Biochemist: The target is a cyclic nucleotide-binding domain-containing protein from Bacteroidaceae, possibly just one domain: MEITMYDKLLQLPLFQGLCKTDFTNILEKVKLHFQKYTPGSYLIKQNEPCNHLVFILSGQIQSESTDEVHGYTIQEELESPTIIEPYSLFGMMTTYTASYQALTEVHTVMIDKKYVLTQLNNYTIFQLNLLNILSNRAQMAYQKLWNSHIGSTIDKITNFLQLRCTSPTGQKTLFIKMEDLAELIDDTRINVSKVLNELQQQELIELSRKKIIIPDLNRLVAYKERKLSDDSPEEETAETENSLQ

The starting design is a 93-residue minibinder: NNEEKANQLFWNMALRIDIFIDQNKEELNLDPSALLDYLLGKSDSEHSFDIVQRVKKYVMDKLKDDIEETGFSKEEVEKIFIEALIEYAKKFQ

Folding the sequences together gives this model.
Amino acid sequence: MEITMYDKLLQLPLFQGLCKTDFTNILEKVKLHFQKYTPGSYLIKQNEPCNHLVFILSGQIQSESTDEVHGYTIQEELESPTIIEPYSLFGMMTTYTASYQALTEVHTVMIDKKYVLTQLNNYTIFQLNLLNILSNRAQMAYQKLWNSHIGSTIDKITNFLQLRCTSPTGQKTLFIKMEDLAELIDDTRINVSKVLNELQQQELIELSRKKIIIPDLNRLVAYKERKLSDDSPEEETAETENSLQ
Amino acid sequence: NNEEKANQLFWNMALRIDIFIDQNKEELNLDPSALLDYLLGKSDSEHSFDIVQRVKKYVMDKLKDDIEETGFSKEEVEKIFIEALIEYAKKFQ
């Protein structure tokens, strides 16, 4: 079924759940900036000031974030529709944490930060959507940091990836030396090597020189959960009884 | 540049077309196929003419400042509006 641009915008993150009357009032008071990007062009460069809500309406983009202090880069392939770094709009660090490059033709809409403050924050549904995005990110970060050096080597590797990825879907690529990864997760190079080779053997990752490709992070996390369950007889027994109907 | 300005104006017009038609759906008694035929010059419907004039008034009033920022002539603005309305009619015929 075909939908209007109005309905397409109403379904974007942050706007979901607004009634049509409220959304129409927003659109009449807020200036929308539409932009088209050709494949290969950059939408945003890392460290640029974040002064807009940026929505990807159609197309596919790749994010790339480099940590120069620790010497690694992470890339994520991101699908539309999505919003770019709403958590970078306010606070003490209001710069983009990654660069964003169009992989296909990409269509965006942007809203200046001033309209968030003067117009959008007057709507309870918008406030709740933004609070939930920020709260969920804070909760995830806290939990992952709290557990960052605890558990088995596979826990530490998956936690490292989950903390640094913004989306559960799409291919991820980590550019890092194995010894640097081991140091960052407080583990030995031998243990990291063993787990990475196991994950490759399971076809959950692809290893090459200074590069780890993760086609599906959800599959990697599911494998970890299954492996931890298999190493716990009480949990394995309960899981088996639940799945037998 | 002028292509970017035209694209920006087009989508802002498309959005206001969506809003106006949705808000006035029962009153307008809109038939997208009949509207499209009118916009393409295939009919002289008085009803479609009235719809176009009412939609145009709403859109031009709401985007007055945006239109002035483009610096486009009245003819260029009209062309973009008609293109946006044609796309609406095509989509829902």
């Amino acid at each position: 079924m075909e939908i209007t641009m109005y309905d397409k915008l109403l379904q974007l993150p942050l706007f979901q759940g607004l009634c049509k009357t409220d959304f129409t009032n927003i659109l009449e008071k807020v200036k929308l900036h539409f932009q088209k990007y050709t494949p290969g062009s950059y939408l945003i460069k890392q460290n640029e000031p974040c002064n807009h809500l940026v929505f990807i309406l159609s197309g596919q983009i790749q994010s790339e974030s480099t940590d120069e202090v620790h010497g690694y880069t992470i890339q994520e392939e991101l699908e539309s529709p999505t919003i770019i770094e709403p958590y970078s709009l306010f606070g003490m660090m209001t710069t983009y944490t990654a660069s964003y490059q169009a992989l296909t033709e990409v269509h965006t809409v942007m809203i200046d930060k001033k309209y968030v403050l003067t117009q959008l924050n007057n709507y309870t549904i918008f406030q709740l959507n933004l609070l939930n995005i920020l709260s969920n990110r804070a909760q995830m970060a806290y939990q992952k940091l709290w557990n960052s050096h605890i558990g088995s080597t596979i826990d530490k590797i998956t936690n490292f990836l989950q903390l640094r990825c913004t989306s559960p879907t799409g291919q991820k690529t980590l550019f890092i030396k194995m010894e640097d990864l081991a140091e960052l997760i407080d583990d030995t190079r031998i243990n990291v090597s063993k787990v990475l080779n196991e994950l490759q053997q399971q076809e959950l990752i692809e290893l090459s020189r200074k590069k780890i490709i993760i086609p599906d992070l959800n599959r990697l996390v599911a494998y970890k959960e299954r492996k931890l369950s298999d190493d716990s007889p009480e949990e394995e027994t309960a899981e088996t009884e639940n799945s037998l109907q | 540049n002028n292509e970017e300005k035209a694209n920006q104006l087009f989508w802002n017009m498309a959005l206001r077309i969506d809003i106006f038609i949705d808000q006035n759906k029962e009153e307008l008694n809109l038939d997208p196929s009949a509207l499209l035929d009118y916009l393409l010059g295939k009919s002289d419907s008085e009803h479609s003419f009235d719809i176009v004039q009412r939609v145009k008034k709403y859109v031009m009033d709401k985007l007055k400042d945006d239109i002035e920022e483009t610096g486009f002539s009245k003819e260029e603005v009209e062309k973009i509006f008609i293109e946006a309305l044609i796309e609406y009619a095509k989509k829902f015929q």

Where do they meet?

Structural biologist: Mainly, the binder's first helix lies across the target's N-terminal residues, its helical Y6, L27 and E28, and its stretch from K31 to K36. All structures and outcomes here are computed, with a model's interface score standing in for binding measurements.

Biochemist: What about Q8R+K91E? Binder Q8 hydrogen-bonds to the backbone of target L32 and F34, and binder K91 contacts target E2 and I3.

Structural biologist: It is inferior by the score. R8 bonds to target H33 and Q35 instead, while E91 sits near the like-charged target E2. Lost backbone bonds and repulsion could both contribute.

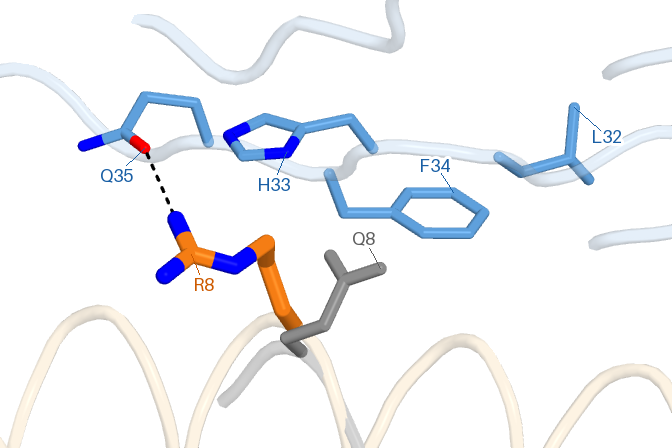
Q8R beside target L32, H33, F34 and Q35, with the old side chain gray, the new one orange and target residues blue. Dashes in these pictures mark polar contacts in a single prediction; the text goes by what most predictions agree on, which may be fewer bonds.

Biochemist: Q8L+Y58K+K91L changes those positions again, plus Y58, which hydrogen-bonds to target E28.

Structural biologist: That variant is far inferior, with no reliable placement predicted. Leucine's side chain cannot hydrogen-bond, but no single replacement can be blamed.

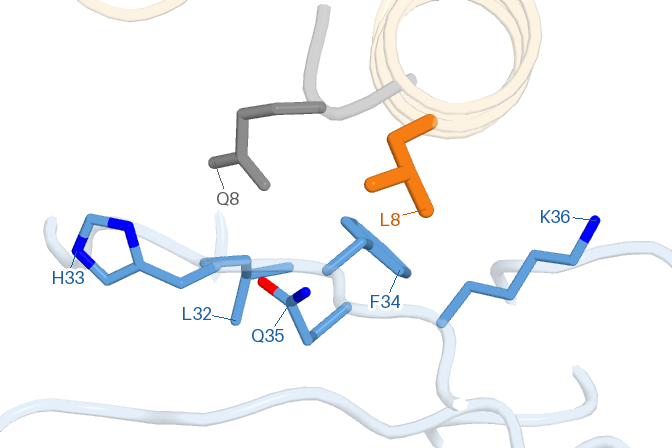
Q8L near target L32, H33 and F34.

Biochemist: And N12D+L15F? N12 bonds to the target's L32 backbone, and L15 nestles among target M5, Y6, L9 and L27.

Structural biologist: Far inferior by the score, and its position is uncertain. Aspartate loses the amide donor, and phenylalanine may crowd that hydrophobic patch.

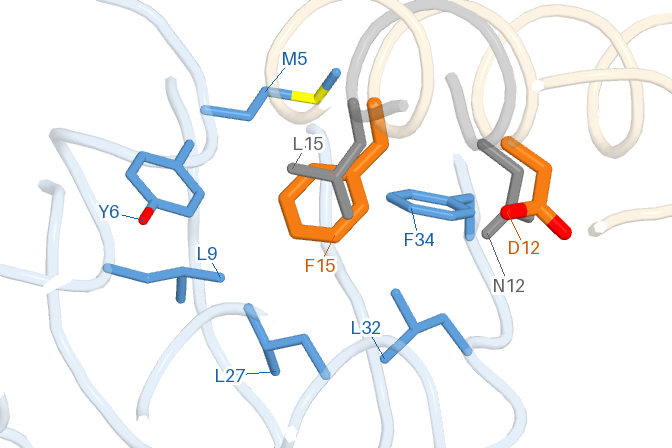
L15F and N12D with target M5, Y6, L9, L27 and L32.

Biochemist: Suppose the same pair trade places, N12L+L15N.

Structural biologist: The score drops steeply, leaving no trustworthy arrangement. Plausibly, polar and nonpolar groups each end up in unsuitable surroundings.

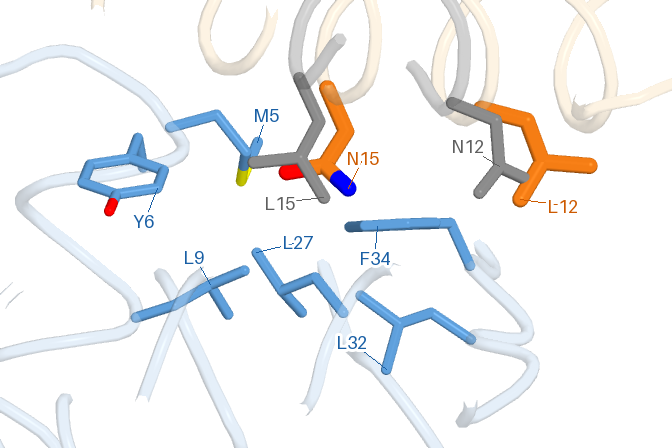
L15N and N12L with target M5, Y6, L9, L27 and L32.

Biochemist: How does R16W+F92S fare? R16 bonds to the target's L27 backbone, and F92 rests against target E2 and T4.

Structural biologist: It is superior and becomes the incumbent. W16 lies against target L27 and E28. S92 only grazes target M1, but binder K91 and Q93 gain backbone-to-backbone bonds with target E2 and M1. The broad ring, the rearranged tail or both may help.

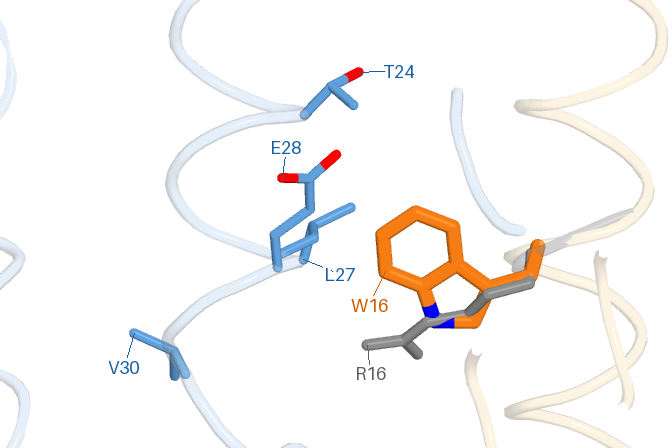
R16W beside target T24, L27 and E28.

Biochemist: Take Q8I+L15R on that background, altering the backbone-binding glutamine and the leucine in the hydrophobic patch.

Structural biologist: This is far inferior to the incumbent, without a dependable predicted complex. Burying a charge in that patch would probably be costly, though isoleucine also forfeits hydrogen bonds.

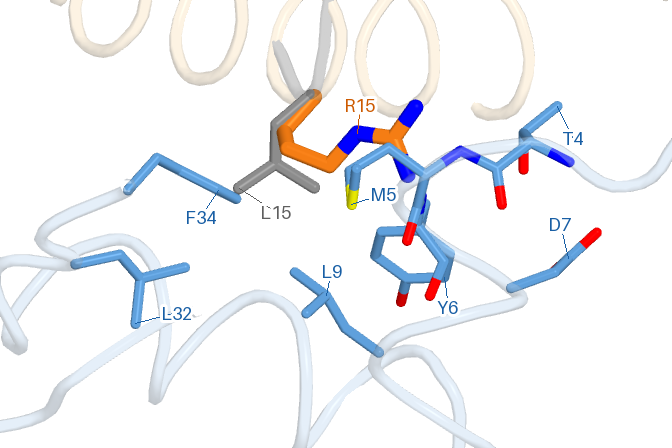
L15R, laid onto the earlier design's pose, near target M5, Y6 and L9.

Biochemist: What of E3R+Q8K+S92G? Besides Q8's backbone bonds, binder E3 brushes target K36, and S92 brushes target M1.

Structural biologist: By the score it is far inferior, and its placement is unresolved. Added positive charge near target K36 is one possible cause.

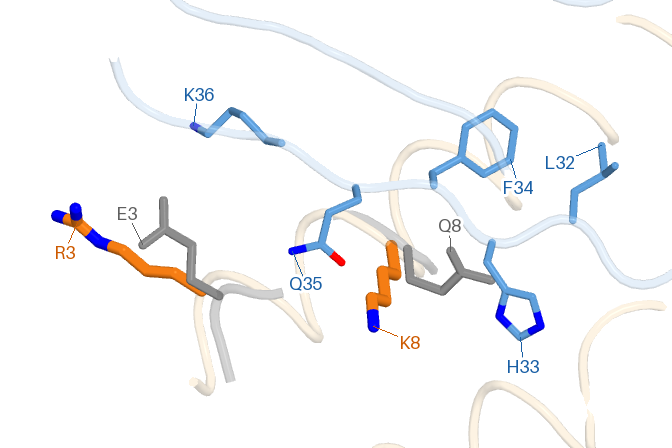
Q8K and E3R near target H33, F34 and K36.

Biochemist: Consider N12L+I19E. In the incumbent, N12 touches target F34 and I19 touches target Y6.

Structural biologist: The variant is inferior by a wide margin. Both contacts persist, and E19 also reaches target T24. However, binder D18 loses its bond to the target's M5 backbone and nears target D7, so excess negative charge may matter.

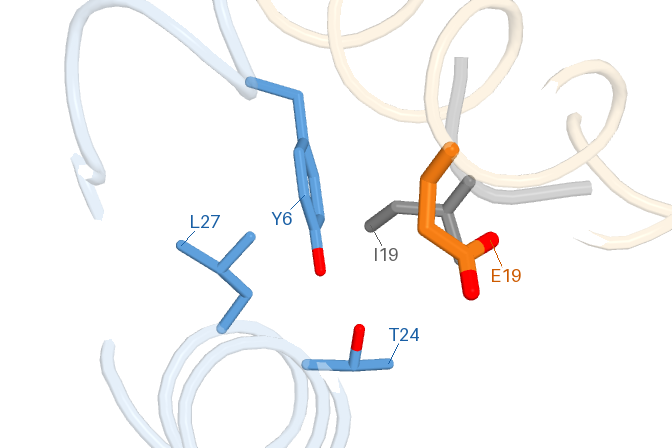
I19E beside target Y6, T24 and L27.

Biochemist: And N7T+K91H? Binder N7 skims target F34, Q35 and K36, while K91 pairs with the target's E2 backbone.

Structural biologist: Far inferior. T7 merely skims target K36, H91 hydrogen-bonds to target E2, and binder Q93 loses its bond to target M1. These small shifts don't readily explain such a drop.

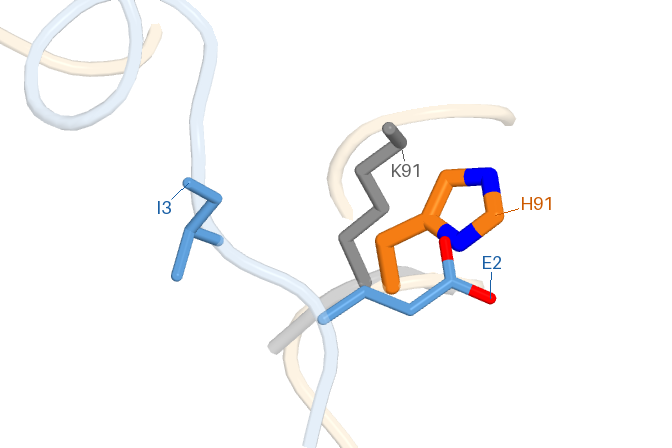
K91H beside target E2 and I3.

Biochemist: E4D+Q8F+S92F alters Q8 and two light contacts, binder E4 with target Q35 and S92 with target M1.

Structural biologist: It comes out far inferior. D4 remains marginal, F8 meets target K31 and H33 without backbone bonds, and F92 covers target E2 through T4. The tail's backbone pairing disappears too. The lost bonds seem to outweigh gains elsewhere.

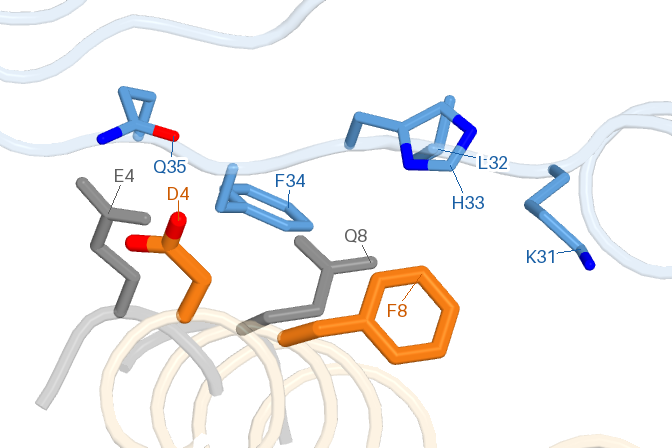
Q8F and E4D near target K31, H33, F34 and Q35.

Biochemist: How about E4D+N7Y+W11S? Binder E4 and N7 have only glancing contacts around target Q35, while W11 leans on target M5 and F34.

Structural biologist: The score rates it superior, so all three carry forward. D4 hydrogen-bonds to target Q35. Y7 spreads over target F34, Q35 and K36 and bonds to target H107, while S11 still touches target F34. Tyrosine's wider reach is a plausible reason, although its contribution isn't isolated.

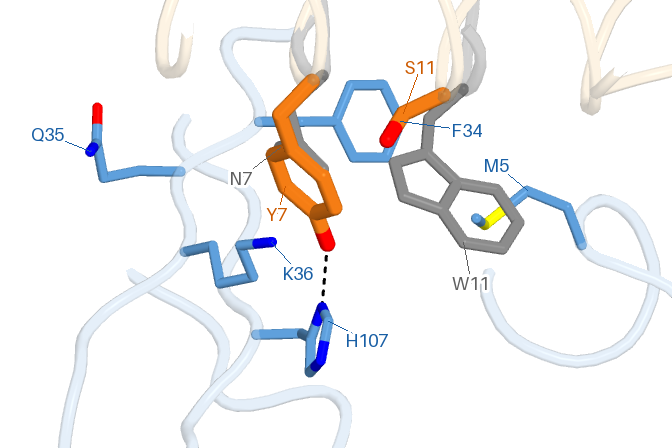
N7Y and W11S with target M5, F34, Q35, K36 and H107.

Biochemist: Then Q8N+L30Y? Binder Q8 still bonds to the backbone of target L32 and F34, while binder L30, in a loop, makes no lasting contact.

Structural biologist: Superior again, and this is the new incumbent. N8 keeps the F34 bond, binder N12 regains its bond to target L32, and binder D18 trades the target's M5 backbone for T4. Y30 stays off the interface. The shorter amide may seat the helix better, but an indirect effect of Y30 remains possible.

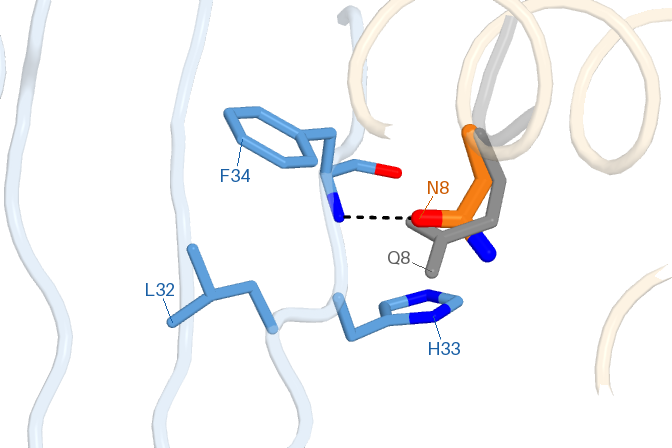
Q8N beside target L32, H33 and F34.

Biochemist: What happens with N8F+D18L? N8 holds the target's F34 backbone, and D18 bonds to target T4 and the Y6 backbone.

Structural biologist: It is inferior by the score. F8 touches target K31 and H33, and L18 touches target T4, but the hydrogen bonds vanish. Nonpolar contact apparently doesn't compensate.

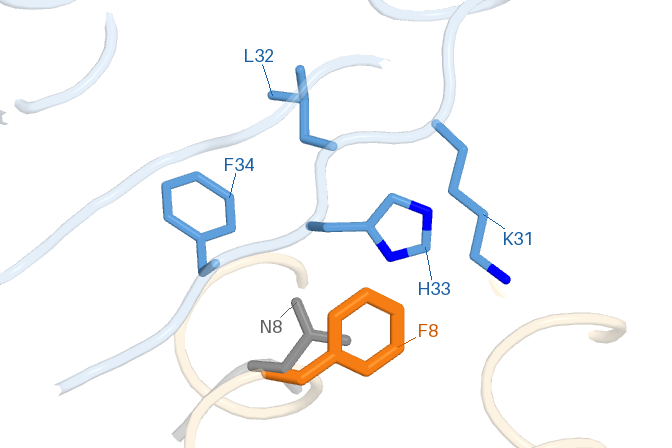
N8F beside target K31, H33 and F34.

Biochemist: And S48A+E68K, in the binder's third helix, where neither residue consistently meets the target?

Structural biologist: The score is essentially level, and the incumbent stays. Neither replacement engages the target, which probably explains it.

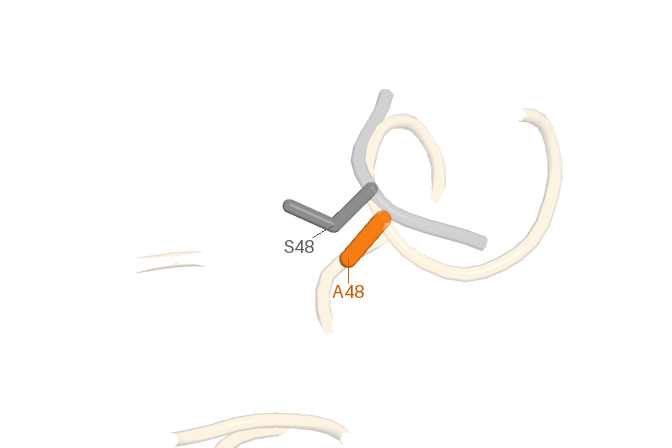
S48A, with no target residue close enough to draw.

Biochemist: Y7M+D18E+E69K changes the tyrosine bonded to target H107, the aspartate at target T4, and a salt bridge to target K31.

Structural biologist: That is inferior. M7 still covers target F34 through K36 but misses H107, E18 bonds to the backbone of target M5 and Y6, and K69 loses the bridge. Any of these could contribute.

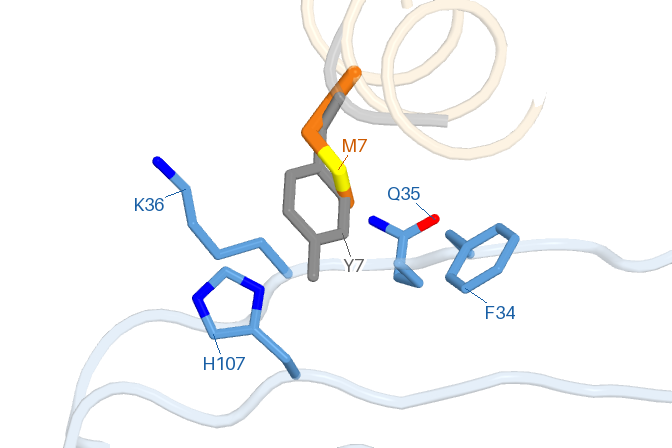
Y7M with target F34, Q35, K36 and H107.

Biochemist: What about Y7K+D18Q, at the same tyrosine and aspartate?

Structural biologist: By the score, it is far inferior. K7 bonds to target H107 but no longer covers F34 through K36, while Q18 preserves aspartate's contacts. That suggests the lost coverage matters, though so might the lost negative charge.

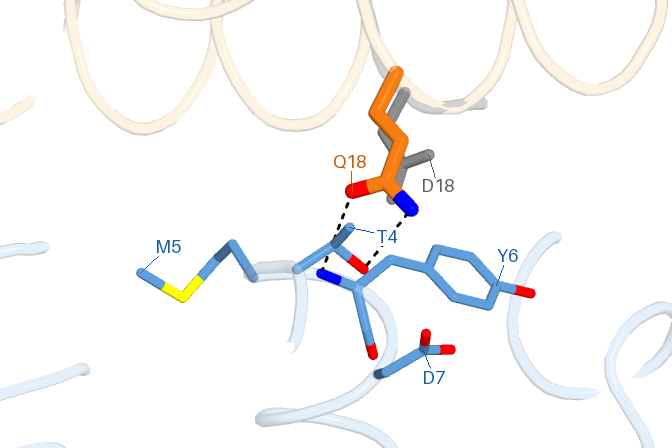
D18Q beside target T4, M5, Y6 and D7.

Biochemist: And Y7S+N12R+W16K? Alongside Y7's strand contacts, N12 holds the target's L32 backbone, and W16 covers target L27 and E28.

Structural biologist: This proves far inferior. S7 disengages, R12 loses the backbone bond and approaches the positive target K31, and K16 forms a salt bridge with target E28. That bridge seemingly cannot offset the repulsion and lost aromatic contacts.

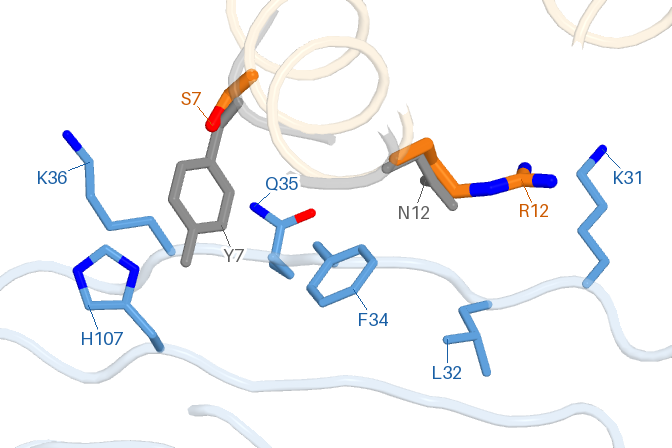
N12R and Y7S near target K31, L32, F34 and H107.

Biochemist: Which design is best overall?

Structural biologist: The incumbent carrying E4D+N7Y+Q8N+W11S+R16W+L30Y+F92S, which is far superior to the start by the score and has a confidently predicted interface: NNEDKAYNLFSNMALWIDIFIDQNKEELNYDPSALLDYLLGKSDSEHSFDIVQRVKKYVMDKLKDDIEETGFSKEEVEKIFIEALIEYAKKSQ

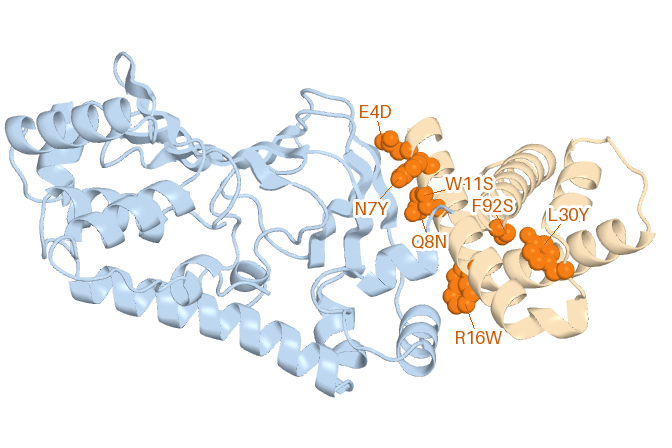
The final complex, with the target pale blue, the binder pale orange and side chains that differ from the start as orange spheres.

Biochemist: So what does this target want?

Structural biologist: Replacements always came in groups, so individual preferences are inferences. The predictions favor a first helix with tyrosine at 7, covering the target's strand and reaching H107, and short amides at 8 and 12 for its F34 and L32 backbone. They favor leucine at 15 in the hydrophobic patch, tryptophan at 16 over target L27 and E28, and isoleucine at 19 against target Y6.

Around these, the best design has aspartates at 4 and 18 bonding to target Q35 and T4, and accommodates serine at 11 and 92. Binder K62 pairs with target E28, binder D66 and E69 with target K31, and binder K91 lies against target E2.

The predictions disfavor hydrophobic or basic residues at binder position 8, bulkier or polar ones at 15, losing the ring at 7 or the amide at 12, and placing like charges beside target E2 or K31.